# Fitting a nanobody to the helix and strand surface of a universal stress protein

A surface that mixes oily and charged groups poses a problem of placement: a binder must cover the former without stranding the latter away from water or a partner. On this universal stress protein from Actinomadura, a helix and neighboring strands presented hydrophobic side chains among arginines, carboxylates and backbone groups available for hydrogen bonding. All structures and binding outcomes described here were computed, and none was measured.

Target sequence: MLVHDRDVPAGLRRYAGEAVEVVIGHRGRGGFTELLLGSTGLRLAGHYPGPVIVVRDQTGTTAGEVVVGLDLTEDPEPALDYAFAAAAARGARLRALHAWRPAPLAAKAGVDLQGAARTLLNHLAAVLAPWQDRHPDIEIVRDVVIGHPVDELVESGATADLVVVGSRGRSFPLGSVSHGVIHHARCPVAVVRPYD

Starting nanobody: QVQLVESGGGLVQTGDSLRLSCAASGRTSGIRAMGWFRQAPGKERELVAAILLRDGSTYYADFAKGRFTISRDNAKNMLYLRMSSLKPEDTAVYYCAAGLKSLLVDEPEDYNYWGQGTQVTVSS

This is the structural model for those sequences.
Amino acid sequence: MLVHDRDVPAGLRRYAGEAVEVVIGHRGRGGFTELLLGSTGLRLAGHYPGPVIVVRDQTGTTAGEVVVGLDLTEDPEPALDYAFAAAAARGARLRALHAWRPAPLAAKAGVDLQGAARTLLNHLAAVLAPWQDRHPDIEIVRDVVIGHPVDELVESGATADLVVVGSRGRSFPLGSVSHGVIHHARCPVAVVRPYD
Amino acid sequence: QVQLVESGGGLVQTGDSLRLSCAASGRTSGIRAMGWFRQAPGKERELVAAILLRDGSTYYADFAKGRFTISRDNAKNMLYLRMSSLKPEDTAVYYCAAGLKSLLVDEPEDYNYWGQGTQVTVSS
Repeated sequence: MLVHDRDVPAGLRRYAGEAVEVVIGHRGRGGFTELLLGSTGLRLAGHYPGPVIVVRDQTGTTAGEVVVGLDLTEDPEPALDYAFAAAAARGARLRALHAWRPAPLAAKAGVDLQGAARTLLNHLAAVLAPWQDRHPDIEIVRDVVIGHPVDELVESGATADLVVVGSRGRSFPLGSVSHGVIHHARCPVAVVRPYD
Repeated sequence: QVQLVESGGGLVQTGDSLRLSCAASGRTSGIRAMGWFRQAPGKERELVAAILLRDGSTYYADFAKGRFTISRDNAKNMLYLRMSSLKPEDTAVYYCAAGLKSLLVDEPEDYNYWGQGTQVTVSS
């Protein structure tokens, strides 16, 4: 199902509830690159119970990589289910990206940032293990980076075919990470809701 | 798939300098880190130096600090290791490596692609 932002009436949201996923354009009025997502598209991305994909103008290079952003403090299952399915369908590698910021005092105290990152990597590996078992054919990159989640997901998306993010809740407004990634990413962004 | 080809190894004398080169080709867009490792006979592969592609941050093993310099030419997809003040204990096969992880660089397991290696022999 393909929908333009400005052309999504209330009746269309009802039909979208029967679909596997909804695809919307980033521009709403025949505009071009870097236009703001319209209020209808943003409301749909925040309220639709299934996945919403925000499509953008993208030069036609196939990177062969799907990026999923993981917040390790929330349920990863909906975003991981979608991201692994998307990677499998594309024959793409999956990059599971966790962005974090060490406390300033810890850095000053000479904390081993490599060791701290390796601890987080081990946690990420444990979270991913059930999906790795179900998808032995998918090359998985478990990636931990220091930085702001929005900046790091946007940067990683520059070399990706799709960025998958969770929505913090089932209601509008979207969480700050998903909203920021939708606004700034240069590739398609899938926003995936928590399960009921 | 990424291919890495090292060059520049050889036989040199104690105190000499040498520059190793590594050409990367193939599907390089996902590479986040590159590094040099070495393996002497009977020893495990160990980090020499690494560079993060995002910001150019470099990491060196203790034995390399002050003697070795890692650098990269992004436009040519080339990685370099300049080695100076070489010692007999630097004799090893030197490997170029490329990793898909953004931060972790200090273990061989952090890297996804490896070259075939180039021999460096330092005579006394």

Numbering runs sequentially along each chain, without an antibody scheme. Initially, the binder's CDR1 loop lay against target G64, R93 and R95, and CDR2 reached target E152. CDR3 spanned the target's V141 to I146 strand and Q114 to L121 helical segment. In each round, a script made replacements in the best nanobody so far, the current lead.

## Round 1: G to R at position 30, S to Y at 102, D to E at 106

This variant was expected to be a much weaker binder. In the starting design, binder G30 hydrogen-bonded through its backbone to target R95, S102 hydrogen-bonded to target D143, and D106 paired with target R118. The variant could not be placed reliably, leaving the responsible replacement unknown.

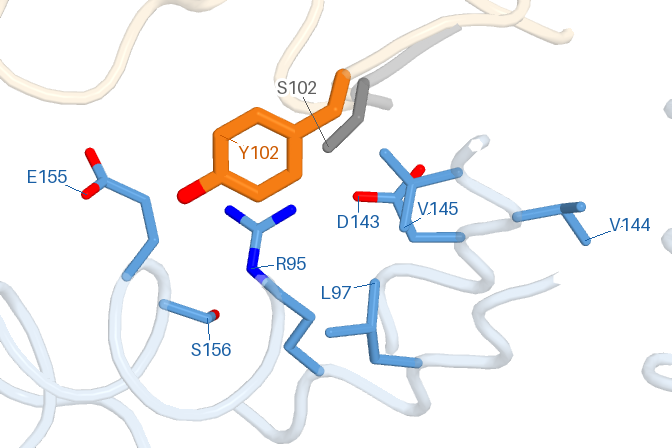
S to Y at position 102 near target D143 and V145, with the old side chain gray, the new orange and target residues blue. Dashes in these pictures mark polar contacts in a single prediction; the text goes by what most predictions agree on, which may be fewer bonds.

## Round 2: R to A at position 32, L to M at 103, V to F at 105

The combination underperformed in silico. Alanine gave up binder R32's contacts with target R95 and S156. M103 kept its predecessor's contacts and added target V145, while F105 traded a backbone hydrogen bond to target Q114 for packing. Binder L104 also slipped off target A117 and L121. New hydrogen bonds to target R93 and E139 apparently did not compensate.

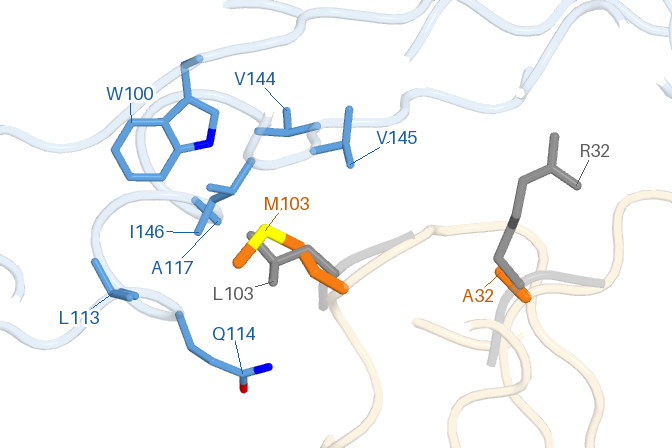
L to M at position 103 and R to A at 32, with target Q114, A117 and I146.

## Round 3: G to R at position 30, E to D at 107

The calculation strongly disfavored this pair, and no dependable pose emerged. Binder E107 had only grazed target R118, so suspicion fell on position 30, where arginine would bring a long cation close to target R93 and R95.

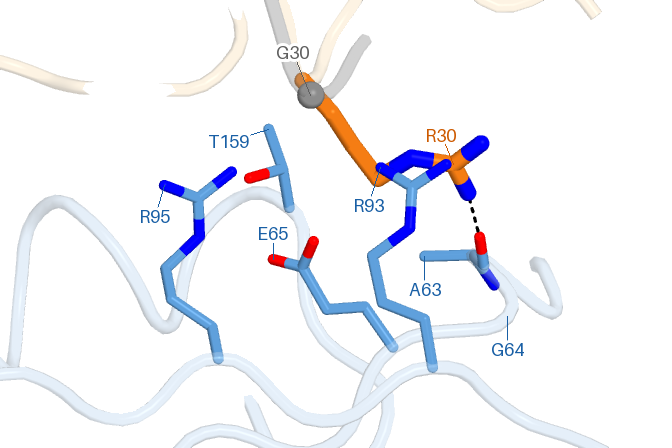
G to R at position 30, with target E65, R93 and R95.

## Round 4: E to R at position 107

This replacement was expected to enhance affinity, and the variant became the current lead. Where glutamate had scarcely reached target R118, the CDR3 arginine packed against it despite their like charges. Arginines can stack their flat guanidinium groups, which may have helped. So may a salt bridge that appeared between binder R32 and target E65.

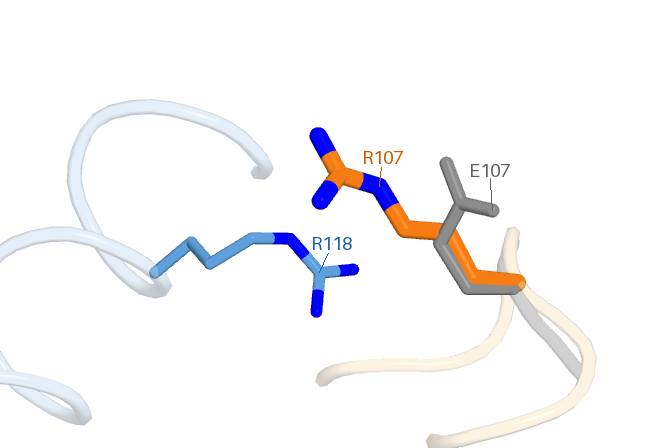
E to R at position 107, with target R118.

## Round 5: R to K at position 32, S to D at 102, D to N at 110

These replacements were predicted to destabilize the complex severely, and the binding geometry was uncertain. In the current lead, binder R32 paired with target E65 and D143, and binder D110 with target R118. Asparagine removed the latter charge pair, while aspartate at 102 would face target D143, a likely repulsion.

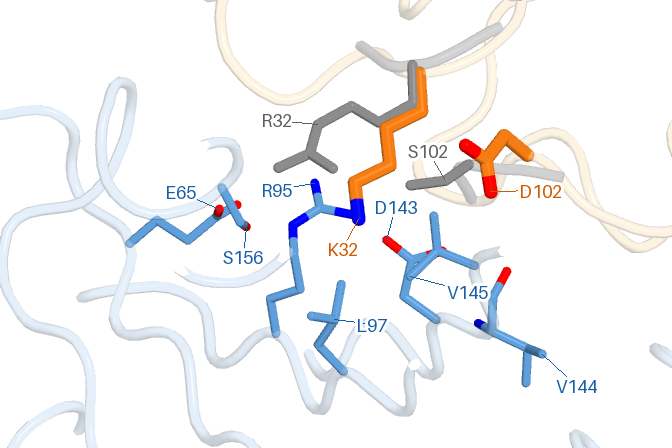
R to K at position 32 and S to D at 102, overlaid on the earlier pose near target E65 and D143.

## Round 6: L to V at position 103, L to V at 104, D to Q at 106

This CDR3 variant outperformed the current lead in silico and succeeded it. V103 retained the backbone hydrogen bond to target Q114 and packing on A117 and I146, and added V145. V104 left target Q114 but still covered A117, R118 and L121. Q106 exchanged a salt bridge with target R118 for packing on Q114. Compact branched side chains may have fitted better, although no replacement was tested alone.

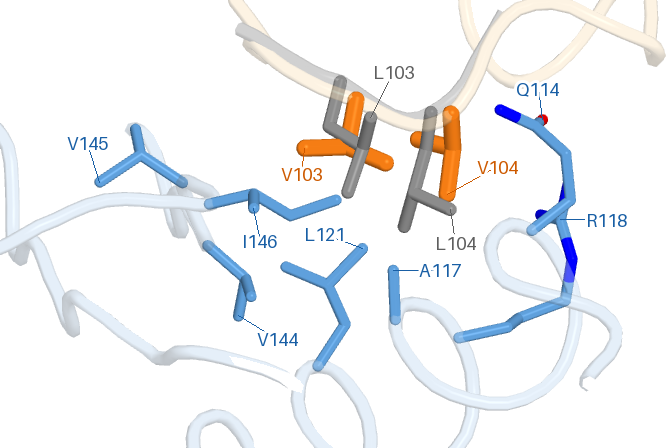
L to V at positions 103 and 104, with target A117, L121 and I146.

## Round 7: L to R at position 100, V to G at 104, R to E at 107

A much weaker binder was expected, with no trustworthy pose. Binder L100 had rested on target R93 and V141, where arginine would crowd a like charge. Glycine removed the side chain covering target A117 and L121, and glutamate undid the replacement from round 4. Each could have contributed.

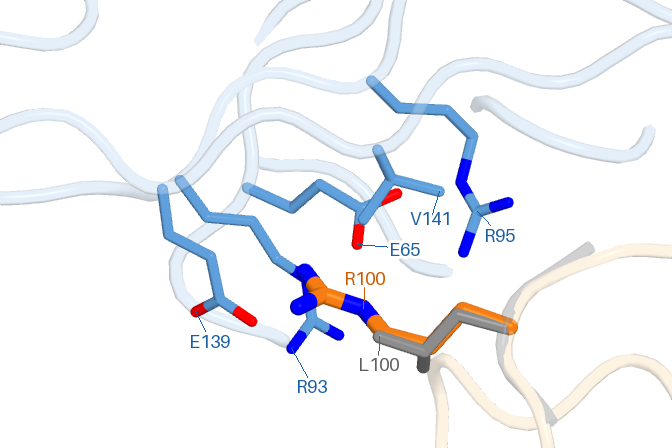
L to R at position 100, overlaid on the earlier pose near target R93, R95 and V141.

## Round 8: R to K at position 27, R to Q at 54

The pair was expected to reduce affinity. In CDR1, K27 failed to keep arginine's hydrogen bonds to the backbone of target A63 and G64. In CDR2, neutral Q54 lost the salt bridge to target E152 and the packing on E155, suggesting that this acidic patch preferred a cation.

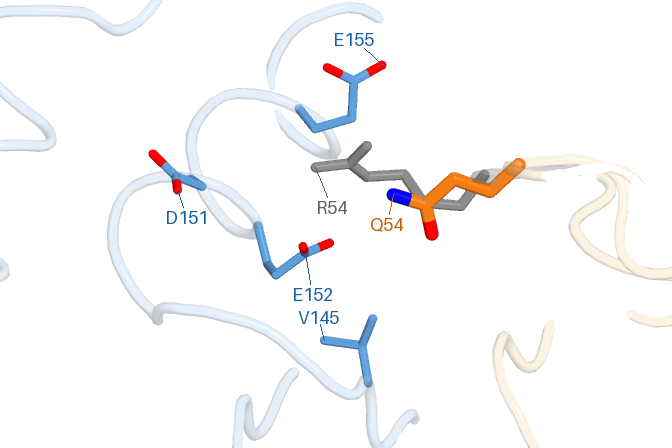
R to Q at position 54, with target E152 and E155.

## Round 9: K to I at position 101, V to G at 105, R to E at 107

This set underperformed badly in silico. Binder K101 had packed on target L121, which isoleucine merely brushed. G105 lost the backbone hydrogen bond to target Q114, and E107 disengaged from target R118. Unchanged binder V103 also lost target Q114, A117 and V145, suggesting that the added flexibility of glycine, or the other replacements, had unsettled CDR3.

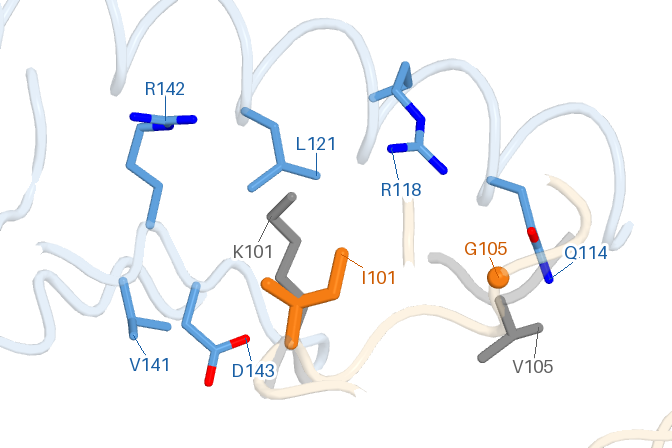
K to I at position 101 and V to G at 105, with target Q114 and L121.

## Round 10: R to S at position 27, S to H at 102

Predicted affinity was essentially unchanged, and the current lead stayed. H102 preserved serine's hydrogen bonds to target D143 and packed on D143 and V145, showing that a larger hydrogen-bond donor could fit. S27 let go of target A63 and G64, and binder G30 and R32 lost contacts with target R95. Gains and losses may have cancelled.

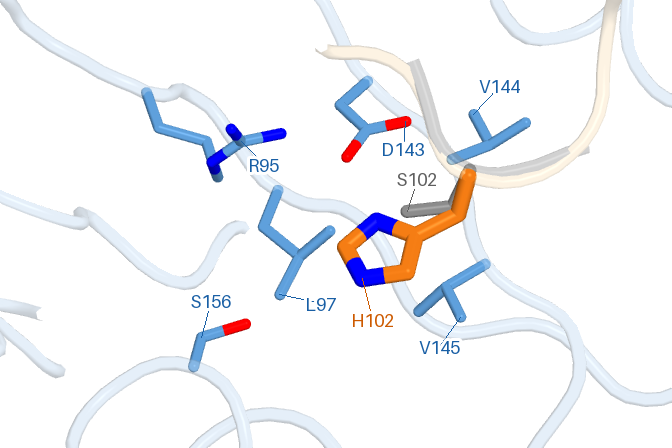
S to H at position 102, with target D143 and V145.

## Round 11: S to I at position 29, R to P at 32, S to L at 102

The calculation heavily disfavored this variant and settled on no convincing pose. Binder S29 had touched target T159, and R32 had packed on target R95. Proline might have distorted CDR1, while leucine at 102 offered no side-chain donor to target D143.

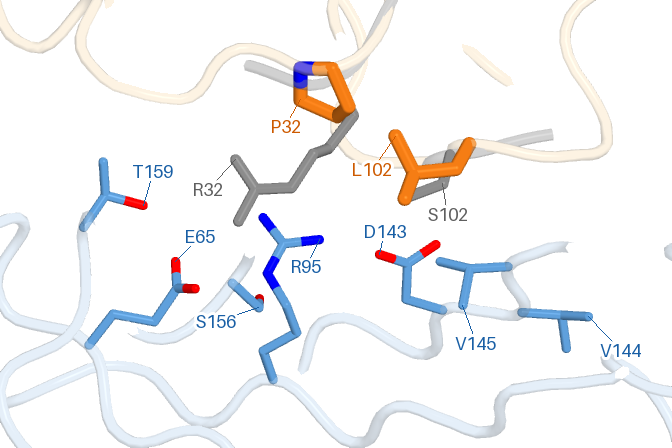
S to L at position 102 and R to P at 32, overlaid on the earlier pose near target R95 and D143.

## Round 12: K to Q at position 101

The replacement was neutral in silico and was not kept. Lysine had packed on target L121, whereas glutamine only skimmed L121, R142 and D143. Neither the charge nor the packing of this CDR3 side chain seemed important.

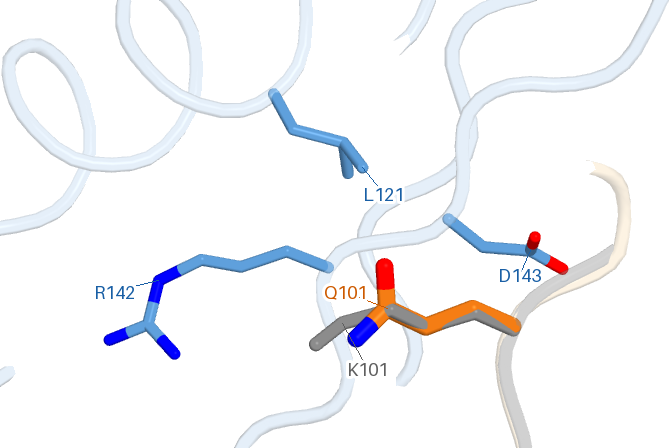
K to Q at position 101, with target L121, R142 and D143.

## Round 13: R to P at position 27, D to E at 110

Together these were expected to reduce affinity sharply. P27 lost the hydrogen bonds to target A63 and G64. E110 kept aspartate's charge but not its salt bridge to target R118, suggesting that length mattered. Binder V103 again came away from target Q114, A117 and V145.

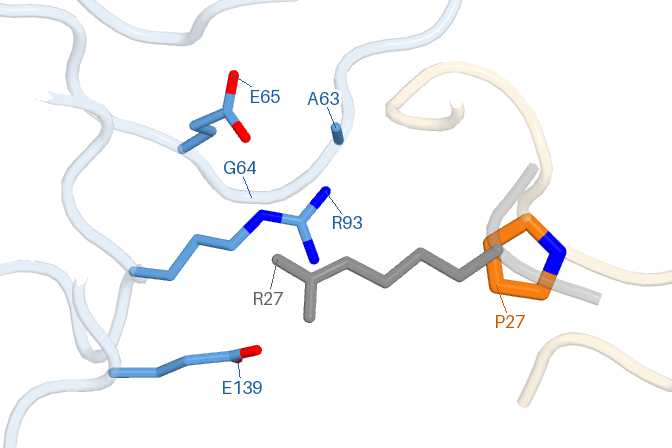
R to P at position 27, with target A63 and G64.

## Round 14: G to Y at position 30, S to G at 102

Marked destabilization of the complex was predicted, and the pose was unresolved. Tyrosine added bulk where the binder's backbone met target R95, and glycine removed the hydroxyl facing target D143. Either crowding or lost hydrogen bonding could have been responsible.

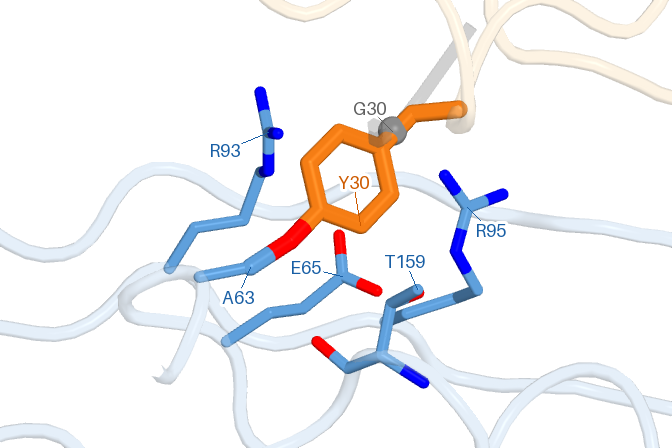
G to Y at position 30, with target E65, R93 and R95.

## Round 15: G to T at position 30, S to R at 57

This variant was expected to be a stronger binder and became the current lead. T30 kept the backbone hydrogen bond to target R95, added one to R93 and packed on E65, suggesting room for a small polar group. In CDR2, R57 just reached target L113, where serine had made no lasting contact. Binder R54 gained a salt bridge to target E155, and binder Y59 packed on target Q114, so the benefit could have come from either loop.

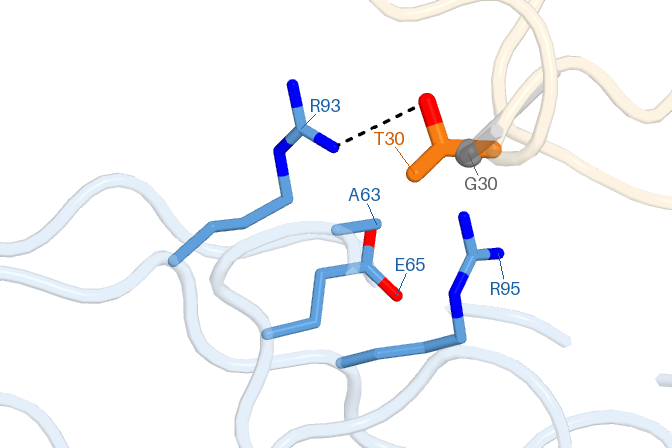
G to T at position 30, with target E65, R93 and R95.

## Round 16: R to T at position 27, V to K at 104

The pair fell far below the current lead in silico and lacked a credible pose. Threonine was probably too short for arginine's bonds to target A63 and G64, but serine had been tolerated there in round 10. The likelier cause was lysine, which put a positive charge where valine had covered target A117, R118 and L121.

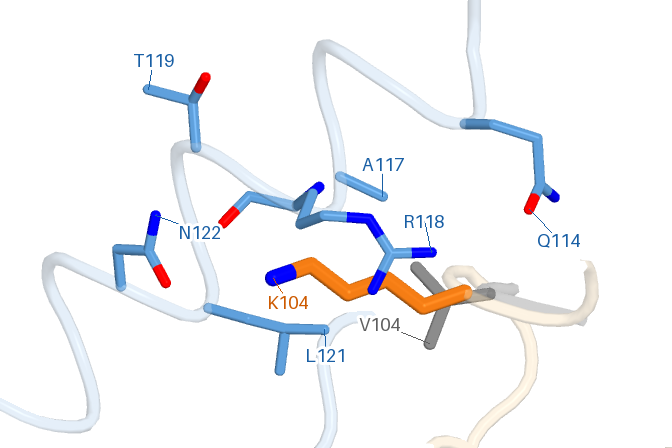
V to K at position 104, overlaid on the earlier pose near target A117, R118 and L121.

## Round 17: K to Q at position 101

Repeated on the newer lead, this replacement again left predicted affinity about level. Glutamine exchanged lysine's packing on target L121 for glancing contacts with L121, R142 and D143, and lysine was retained.

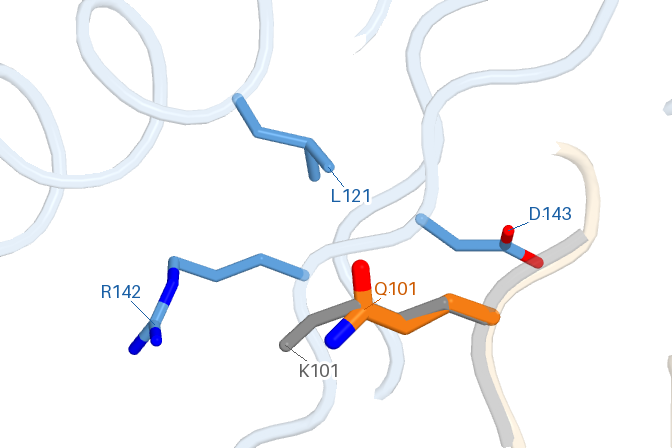
K to Q at position 101 beside target L121, R142 and D143.

## The resulting nanobody

The round 15 design was the best overall, carrying T30, R57, V103, V104, Q106 and R107. It far outperformed the starting nanobody in silico, and its interface was predicted with confidence.

Final sequence: QVQLVESGGGLVQTGDSLRLSCAASGRTSTIRAMGWFRQAPGKERELVAAILLRDGRTYYADFAKGRFTISRDNAKNMLYLRMSSLKPEDTAVYYCAAGLKSVVVQRPEDYNYWGQGTQVTVSS

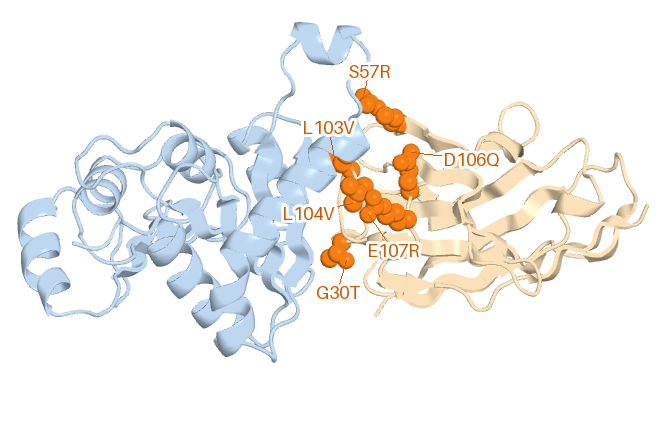
The final complex, with the target pale blue, the binder pale orange and side chains differing from the start as orange spheres.

## What this target wants from a binder

The predictions favored an interface centered on CDR3. Binder L100 covered target R93 and V141, a hydrogen-bond donor at 102 met target D143, and compact hydrophobic residues at 103 and 104 covered target A117, L121, V145 and I146. The backbone at binder 103 and 105 bonded to target Q114. Target R118 accommodated both binder D110 as a salt-bridge partner and R107 as a packing partner.

In the other loops, the calculations favored small, polar threonine at binder position 30 and arginine at 54, facing target E152 and E155. Position 101 tolerated glutamine, and R27 appeared dispensable in at least one setting.

The disfavored designs suggested avoiding bulky residues at binder position 30, positive charge at 100 or 104, glycine at 104 or 105, loss of the donor at 102, and changes to D110. These cautions remained inferences, since each came from replacements made in combination.